The target is a winged helix DNA-binding protein from a Micrarchaeota archaeon.

Target sequence: MPLSFIRDKPARVLLTLKDSSTPWHLSKIARSTGTTYVYVTKFISELARKGLVAIEAKGKKRLVKLTEKGILVANALDELKKKLE

Starting binder sequence: DNMEFLEDIVRKLKAAFKAENPDEAFIDILAEYVEQIQDGVVKAMEVADFVQTKIEEGKSKEEIIKLAKEKFPDDKELVDLVTRVLAQ

In silico complex, binder last:
């Protein structure tokens, strides 16, 4: 299936970030998605460049959250995943 | 024309399926269009996946249109989009 990769690491990261009640720093994202810190660091940088996430410095920690546009993308992925099961 | 807009999105998605990093190309397309027509983007993605899958299965254009009518009997816009995409 051409879109079966949507179940992959990119989708897991975006869908995990929909939980706005959790303070997502990079290592926690990696653990929660079953991915590596290196992968998450690179992918979050790409998402920030695309305007899908914001990285907020809080002390020595860097927190990641979805932007308004990022929320729309994550919702679209979630809906599509349900339709393609 | 809303249909032409959706058709353009589907065309870009078809190219993304062949990209070296399809998931990144896919996210780029989503980021570009999602603010404009979120429901339309999801529909375009569904059509792109359906059409590409049937082409890879060796189905003819006529067979794909028939299968689309069977799978989406209550969604005339989606079936119309399939037809237009196959004419590209």
């Amino acid at each position: 299936m051409p879109l079966s990769f949507i179940r992959d690491k990119p989708a897991r990261v975006l869908l995990t970030l929909k939980d706005s009640s959790t303070p997502w720093h990079l290592s926690k994202i990696a653990r929660s998605t079953g991915t590596t810190y290196v992968y998450v660091t690179k992918f979050i940088s790409e998402l920030a460049r695309k305007g899908l996430v914001a990285i907020e410095a809080k002390g020595k920690k860097r927190l990641v959250k979805l932007t308004e546009k990022g929320i729309l993308v994550a919702n679209a992925l979630d809906e599509l995943k349900k339709k393609l099961e | 024309d809303n249909m032409e807009f959706l058709e353009d999105i589907v065309r870009k998605l078809k190219a993304a399926f062949k990209a070296e990093n399809p998931d990144e190309a896919f996210i780029d397309i989503l980021a570009e269009y999602v603010e404009q027509i979120q429901d339309g983007v999801v529909k375009a993605m569904e059509v792109a996946d359906f059409v590409q899958t049937k082409i890879e299965e060796g189905k003819s254009k006529e067979e794909i249109i028939k299968l689309a009518k069977e799978k989406f009997p209550d969604d005339k816009e989606l079936v119309d989009l399939v037809t237009r995409v196959l004419a590209q």

All structures and outcomes here are computer predictions, untested by experiment.

What does D49K do to affinity for the target? The binder's Asp49, in helix 3, hydrogen-bonds to the backbone of the target's Leu3 and rests against its Leu3 and Leu84.

Prediction: It reduces affinity, and the candidate cannot be placed reliably on the target. Lysine is longer and cannot accept a hydrogen bond, so it probably fails to reproduce that short backbone link.

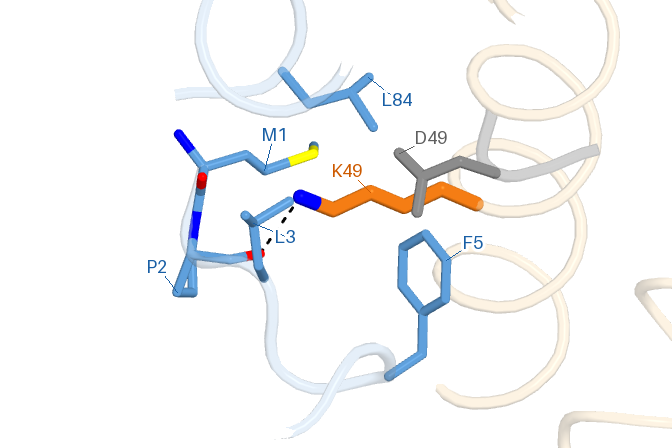
D49K near target Leu3 and Leu84, with the old side chain in gray, the new one in orange and target residues in blue. Each close-up shows one of several predicted models, with close polar atoms joined by dashes; some don't hold up in repeat predictions, and the text doesn't count them.

How does F26H alter the interaction? Phe26, in binder helix 2, lies against the target's Leu3, Phe5 and Ile6.

Prediction: The interaction is diminished, and no clear binding arrangement emerges. Histidine keeps a ring, but burying its polar nitrogens among these greasy residues is probably costly.

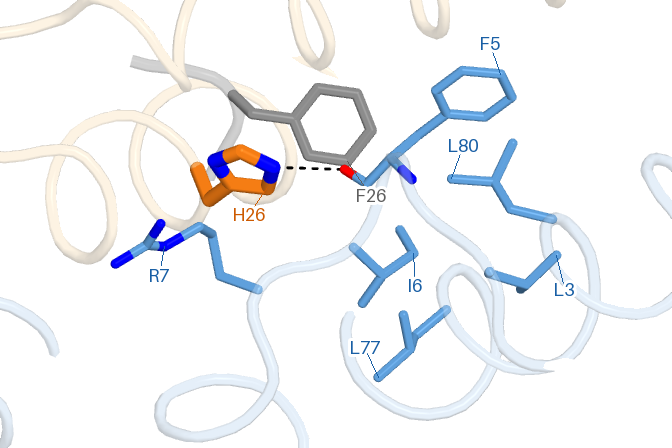
F26H near target Leu3, Phe5 and Ile6.

Does Q38M make a better, worse or equivalent binder? Gln38, in binder helix 3, only grazes the target's Leu72, Asn75 and Ala76.

Prediction: A worse binder, with an uncertain position on the target. Methionine offers a flexible, nonpolar chain, and the glutamine's faint contacts do not explain why that fares poorly.

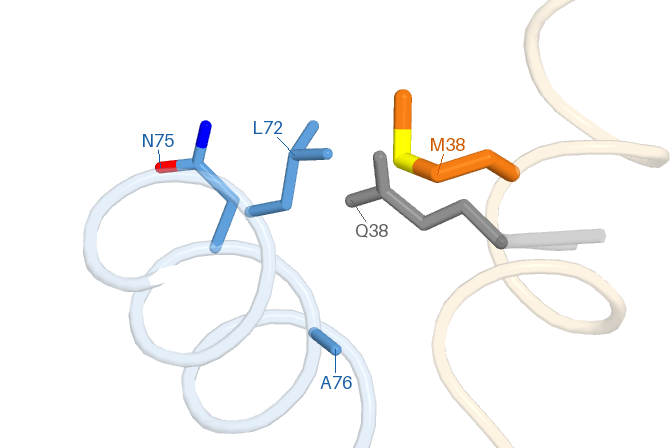
Q38M near target Leu72, Asn75 and Ala76.

What does Q38F do to affinity? It puts an aromatic ring where the same glutamine brushes the target's Leu72, Asn75 and Ala76.

Prediction: It lowers affinity, again without a dependable model of the complex. The ring may be hard to accommodate, though no contacts establish this.

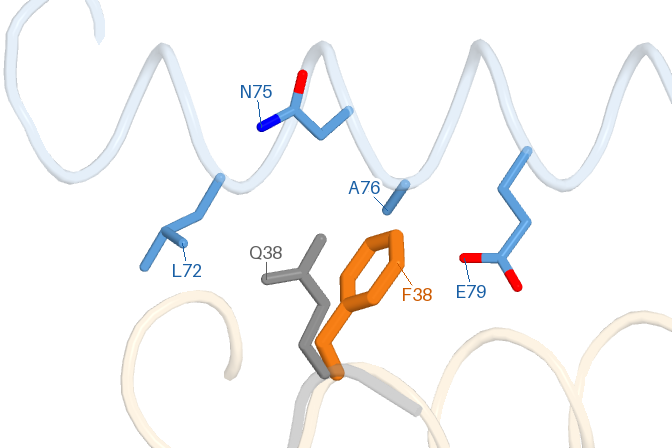
Q38F laid onto the parent's pose, near target Leu72, Asn75, Ala76 and Glu79.

How does L30Q change the interaction? Leu30, in binder helix 2, nestles against the target's Val73 and Leu77.

Prediction: The interaction weakens, and the docking becomes uncertain. Glutamine is close to leucine in size, but these nonpolar neighbors likely leave its amide without hydrogen-bond partners.

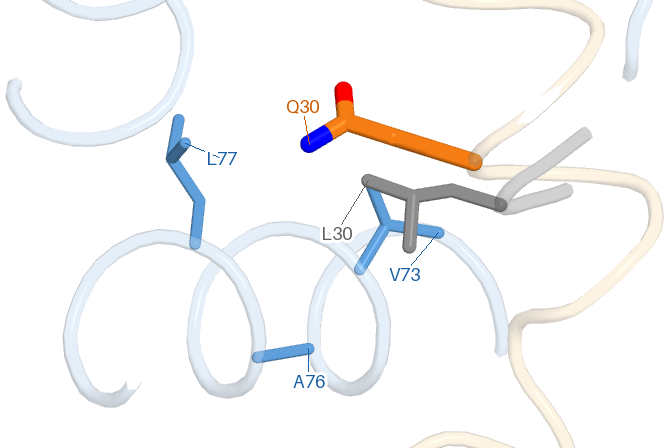
L30Q near target Val73, Ala76 and Leu77.

Is the binder better, worse or equivalent with Q38V? A small, branched side chain replaces the glutamine that skims the target's Leu72, Asn75 and Ala76.

Prediction: Worse, with no trustworthy placement. Three hydrophobic side chains of different sizes have now lost ground here, so bulk alone is an unlikely explanation.

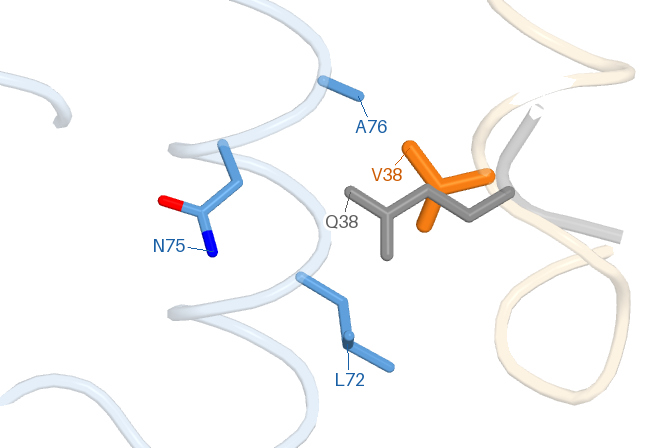
Q38V laid onto the parent's pose, near target Leu72, Asn75 and Ala76.

What happens to affinity with V42I? Val42, in binder helix 3, sits against the target's Ala76, Glu79 and Lys83.

Prediction: Affinity rises, and this candidate becomes the parent. Ile42 meets the same three residues. Its extra carbon probably fills the space between alanine and the hydrocarbon stems of glutamate and lysine more snugly, while keeping valine's branched shape.

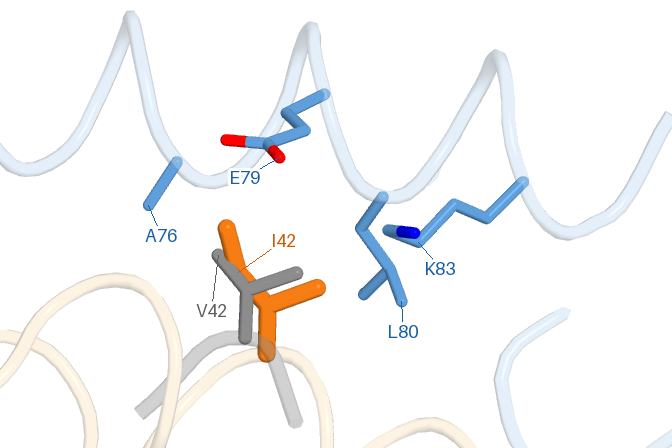
V42I near target Ala76, Glu79, Leu80 and Lys83.

How does F26G affect the interaction? In the new parent, the binder's Phe26 touches the target's Leu3 and Phe5, and glycine removes its side chain entirely.

Prediction: The interaction is about the same, so the parent stays. Gly26 makes only glancing contact with target Phe5, but the binder's Ile27 and Met45 now reach that ring and may compensate. Set beside F26H, this suggests that the site tolerates a missing side chain better than a polar ring.

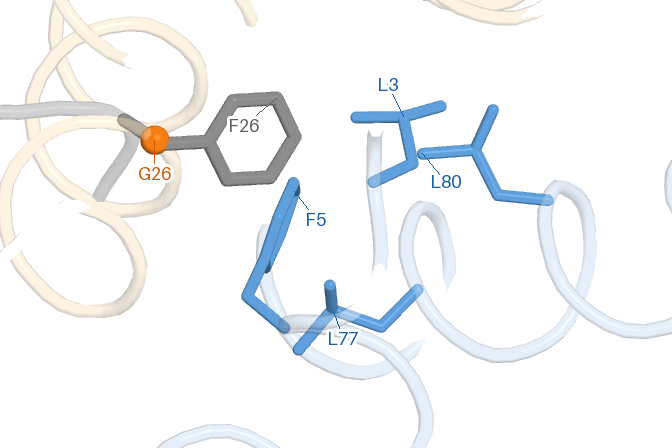
F26G near target Leu3, Phe5, Leu77 and Leu80.

Does E56A give a better, worse or equivalent binder? Glu56, in binder helix 3, has only a fleeting contact with the target's Pro2.

Prediction: A worse binder, whose position on the target is unresolved. So light a contact does not account for the loss, and the glutamate may matter within the binder itself.

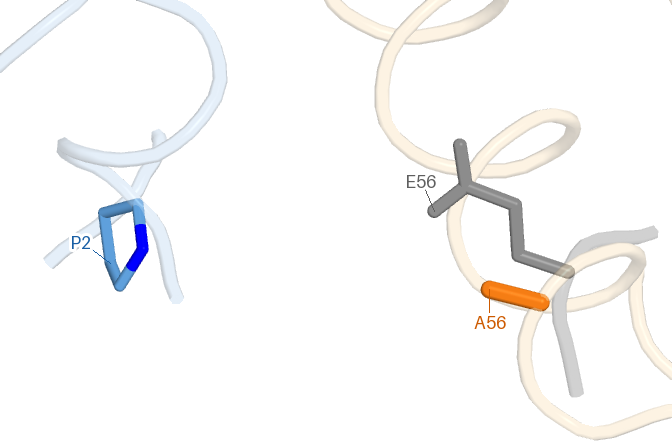
E56A near target Pro2.

What does F17A do to affinity? Phe17, in binder helix 1, covers Pro2 and Leu3 near the target's N-terminus.

Prediction: It reduces affinity. Ala17 loses both contacts and only brushes target Phe5. The binder's Asp23 also lets go of Phe5, and its Gln52 of Pro2, although its Ile27 picks up target Phe43. The large ring probably helps seat the target's whole N-terminal segment.

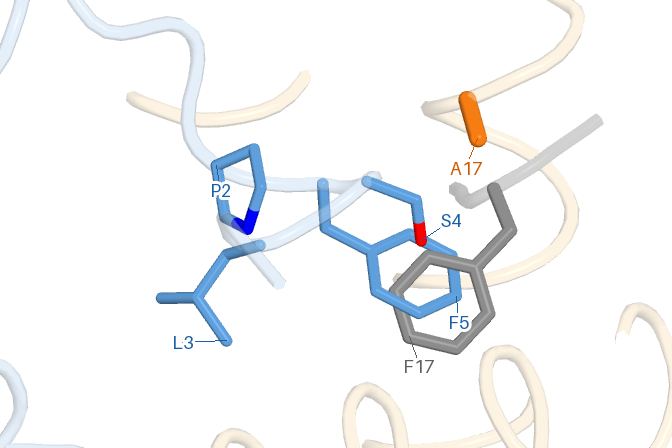
F17A near target Pro2, Leu3 and Phe5.

How does D28R alter the interaction? Asp28, in binder helix 2, forms a salt bridge with the target's Lys50.

Prediction: The interaction is greatly diminished, and no convincing complex forms in the model. Arginine removes the salt bridge and brings a positive charge toward target Lys50 and nearby Arg49, probably turning attraction into repulsion.

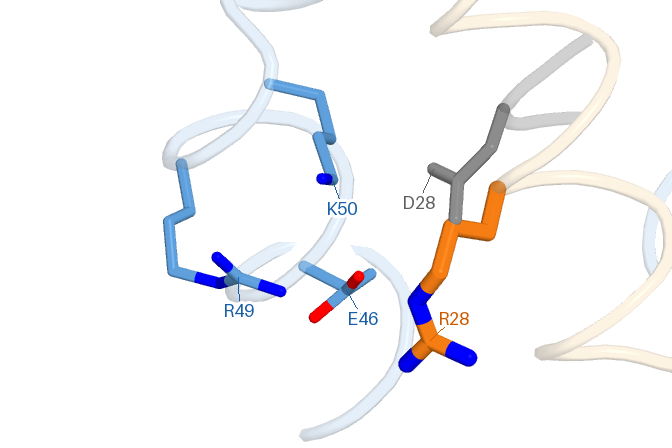
D28R near target Glu46, Arg49 and Lys50.

Better, worse or equivalent: where does E24S leave the binder? Glu24, in binder helix 2, lies close to another negative charge, the target's Glu46.

Prediction: Worse. Ser24 hydrogen-bonds to target Glu46 and Lys50, but the binder shifts. Its Asp23 moves away from target Phe5 and Asp8, gaining a salt bridge with Arg7 and a hydrogen bond to Tyr39, while its Ala31 loses a backbone hydrogen bond to target Lys69. The new polar links apparently do not make up for the disturbed fit.

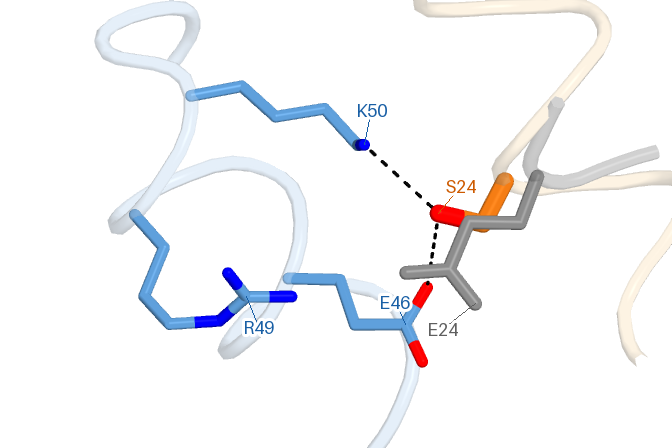
E24S near target Glu46, Arg49 and Lys50.

What does K66E do to affinity? Lys66, in binder helix 4, has no lasting contact with the target.

Prediction: It lowers affinity and leaves the binding geometry in doubt. Interface contacts offer no explanation, though reversing a charge could upset the binder's own electrostatic balance.

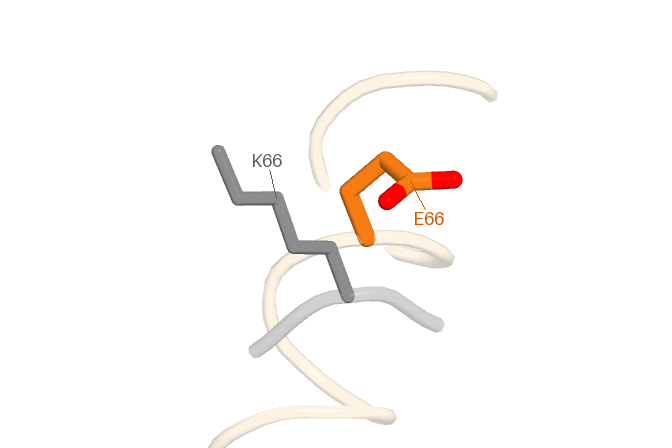
K66E, with no target residue close enough to be drawn.

How does A31V change the interaction? Ala31, in binder helix 2, hydrogen-bonds through its backbone to the target's Lys69.

Prediction: The interaction weakens, with no well-defined docking. Valine has the same backbone atoms, but its branches may crowd this close approach, and it is less comfortable in a helix than alanine.

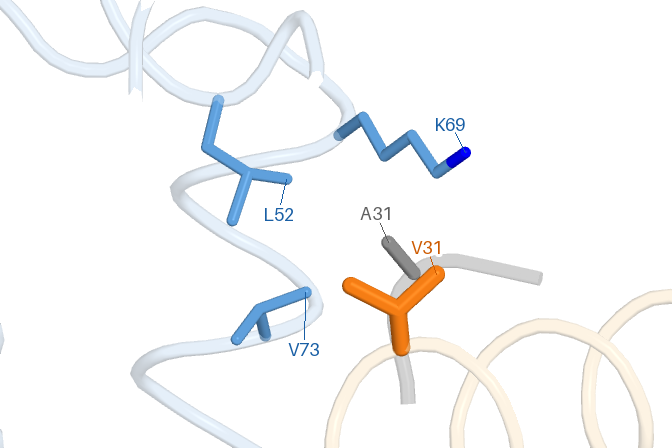
A31V near target Leu52, Lys69 and Val73.

Does V34F make a better, worse or equivalent binder? Val34, in binder helix 2, fits against the target's Leu72 and Val73.

Prediction: A worse binder, which cannot be positioned with confidence. Phenylalanine is suitably nonpolar, but probably too large for a spot where two helices already meet closely.

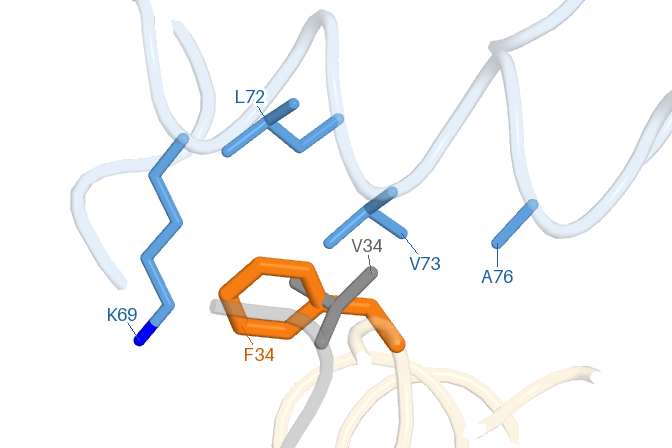
V34F near target Lys69, Leu72, Val73 and Ala76.

What does Q38P do to affinity? The parent still carries Gln38, lightly touching the target's Leu72, Asn75 and Ala76.

Prediction: It raises affinity sharply, and this candidate becomes the parent. Pro38 makes no persistent target contact, so the likely cause lies in the binder's shape. Proline restricts the backbone and often suits the beginning of a helix. Here it may steady the start of helix 3, which methionine, phenylalanine and valine could not do in the same way.

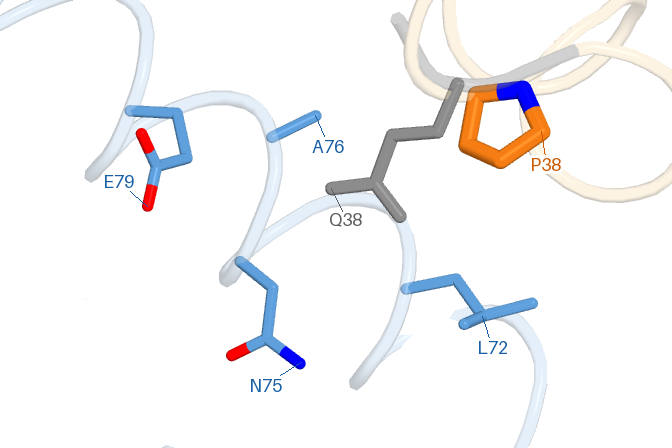
Q38P near target Leu72, Asn75, Ala76 and Glu79.

How does N21D alter the interaction? Asn21, in the loop before binder helix 2, makes no consistent contact with the target.

Prediction: The interaction is much diminished. Asp21 has nearly the same shape, but places a negative charge near the target's Glu46. Repulsion is a plausible cause, perhaps compounded by the binder's own nearby Asp23 and Glu24.

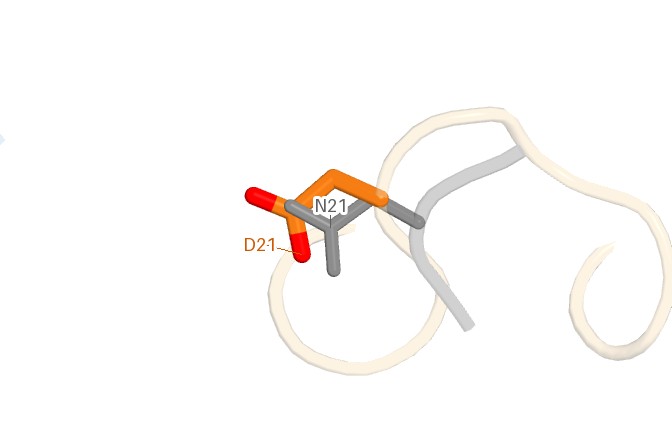
N21D, with no target residue close enough to be drawn.

Is the binder better, worse or equivalent with M45F? Met45, in binder helix 3, leans on the target's Leu80.

Prediction: Roughly equivalent, and the parent is kept. Phe45 retains Leu80 and also reaches target Leu3 and Phe5. There seems to be room for a ring, but touching more residues does not necessarily improve the fit.

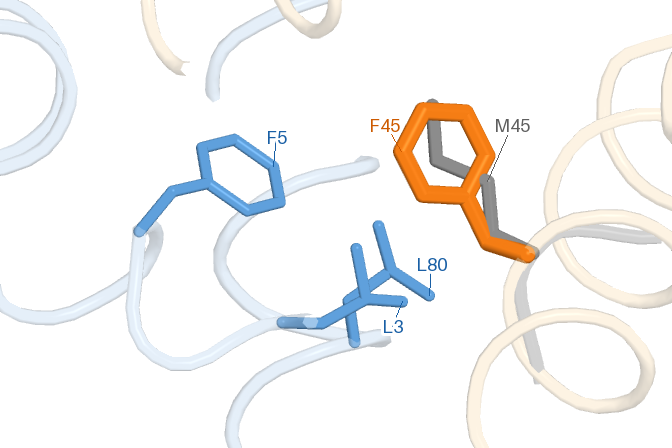
M45F near target Leu3, Phe5 and Leu80.

What does D49N do to affinity? The binder's Asp49 still hydrogen-bonds to the backbone of target Leu3 and lies against Leu3 and Leu84.

Prediction: It leaves affinity essentially alone, and the parent stays. Asn49 preserves the hydrogen bond and both contacts. Together with D49K, this suggests that a short, hydrogen-bonding side chain matters more here than a negative charge.

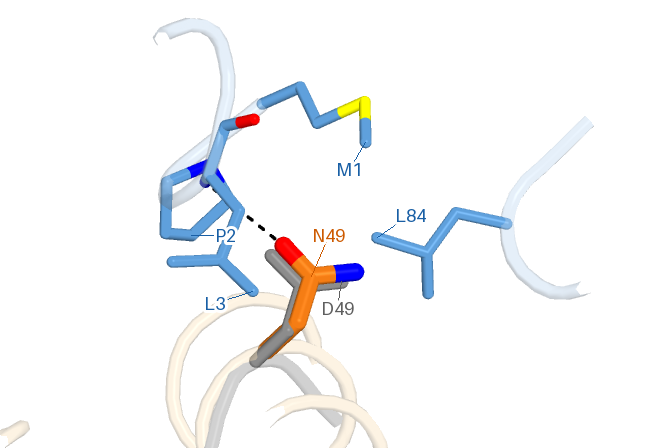
D49N near target Pro2, Leu3 and Leu84.

The best design overall carries V42I and Q38P. It is predicted to bind far better than the starting design, with a confidently modelled interface.

Final binder sequence: DNMEFLEDIVRKLKAAFKAENPDEAFIDILAEYVEQIPDGVIKAMEVADFVQTKIEEGKSKEEIIKLAKEKFPDDKELVDLVTRVLAQ

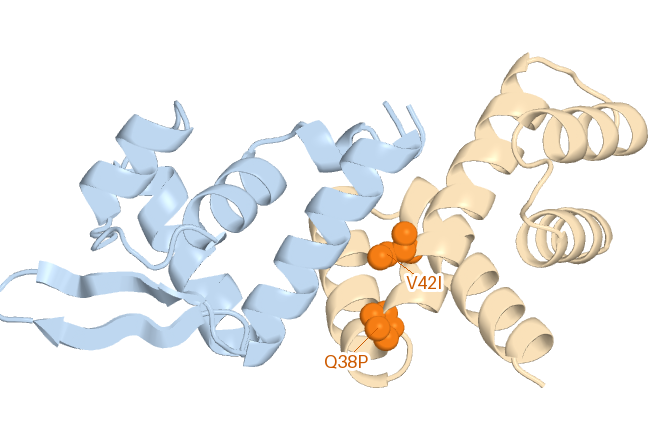
The final complex, with the target in pale blue, the binder in pale orange and the Q38P and V42I side chains as orange spheres.

For this target, the predictions favor a hydrophobic binding face with carefully sized side chains. The binder's Phe17 supplies a large ring against target Pro2 and Leu3. Leu30 and Val34 meet target Leu72, Val73 and Leu77, with position 30 best kept nonpolar and position 34 compact. Position 42 prefers isoleucine to valine, and in the final model it touches target Ala76, Glu79, Leu80 and Lys83. Position 45 accepts methionine or phenylalanine, and position 26 phenylalanine or even glycine.

Around that face, the predictions favor Asp28 and Glu24, both paired with target Lys50 in the final model. They also favor a small Ala31, whose backbone bonds to target Lys69, and aspartate or asparagine at position 49 for the backbone of target Leu3. Proline at position 38 brings the largest predicted gain, probably by shaping the binder itself.

The changes to avoid are polar replacements at binder positions 26 and 30, extra bulk at 31 and 34, positive charge at 28 and 49, and negative charge at 21. Glu56 and Lys66 are also best retained, even though they have little or no contact with the target.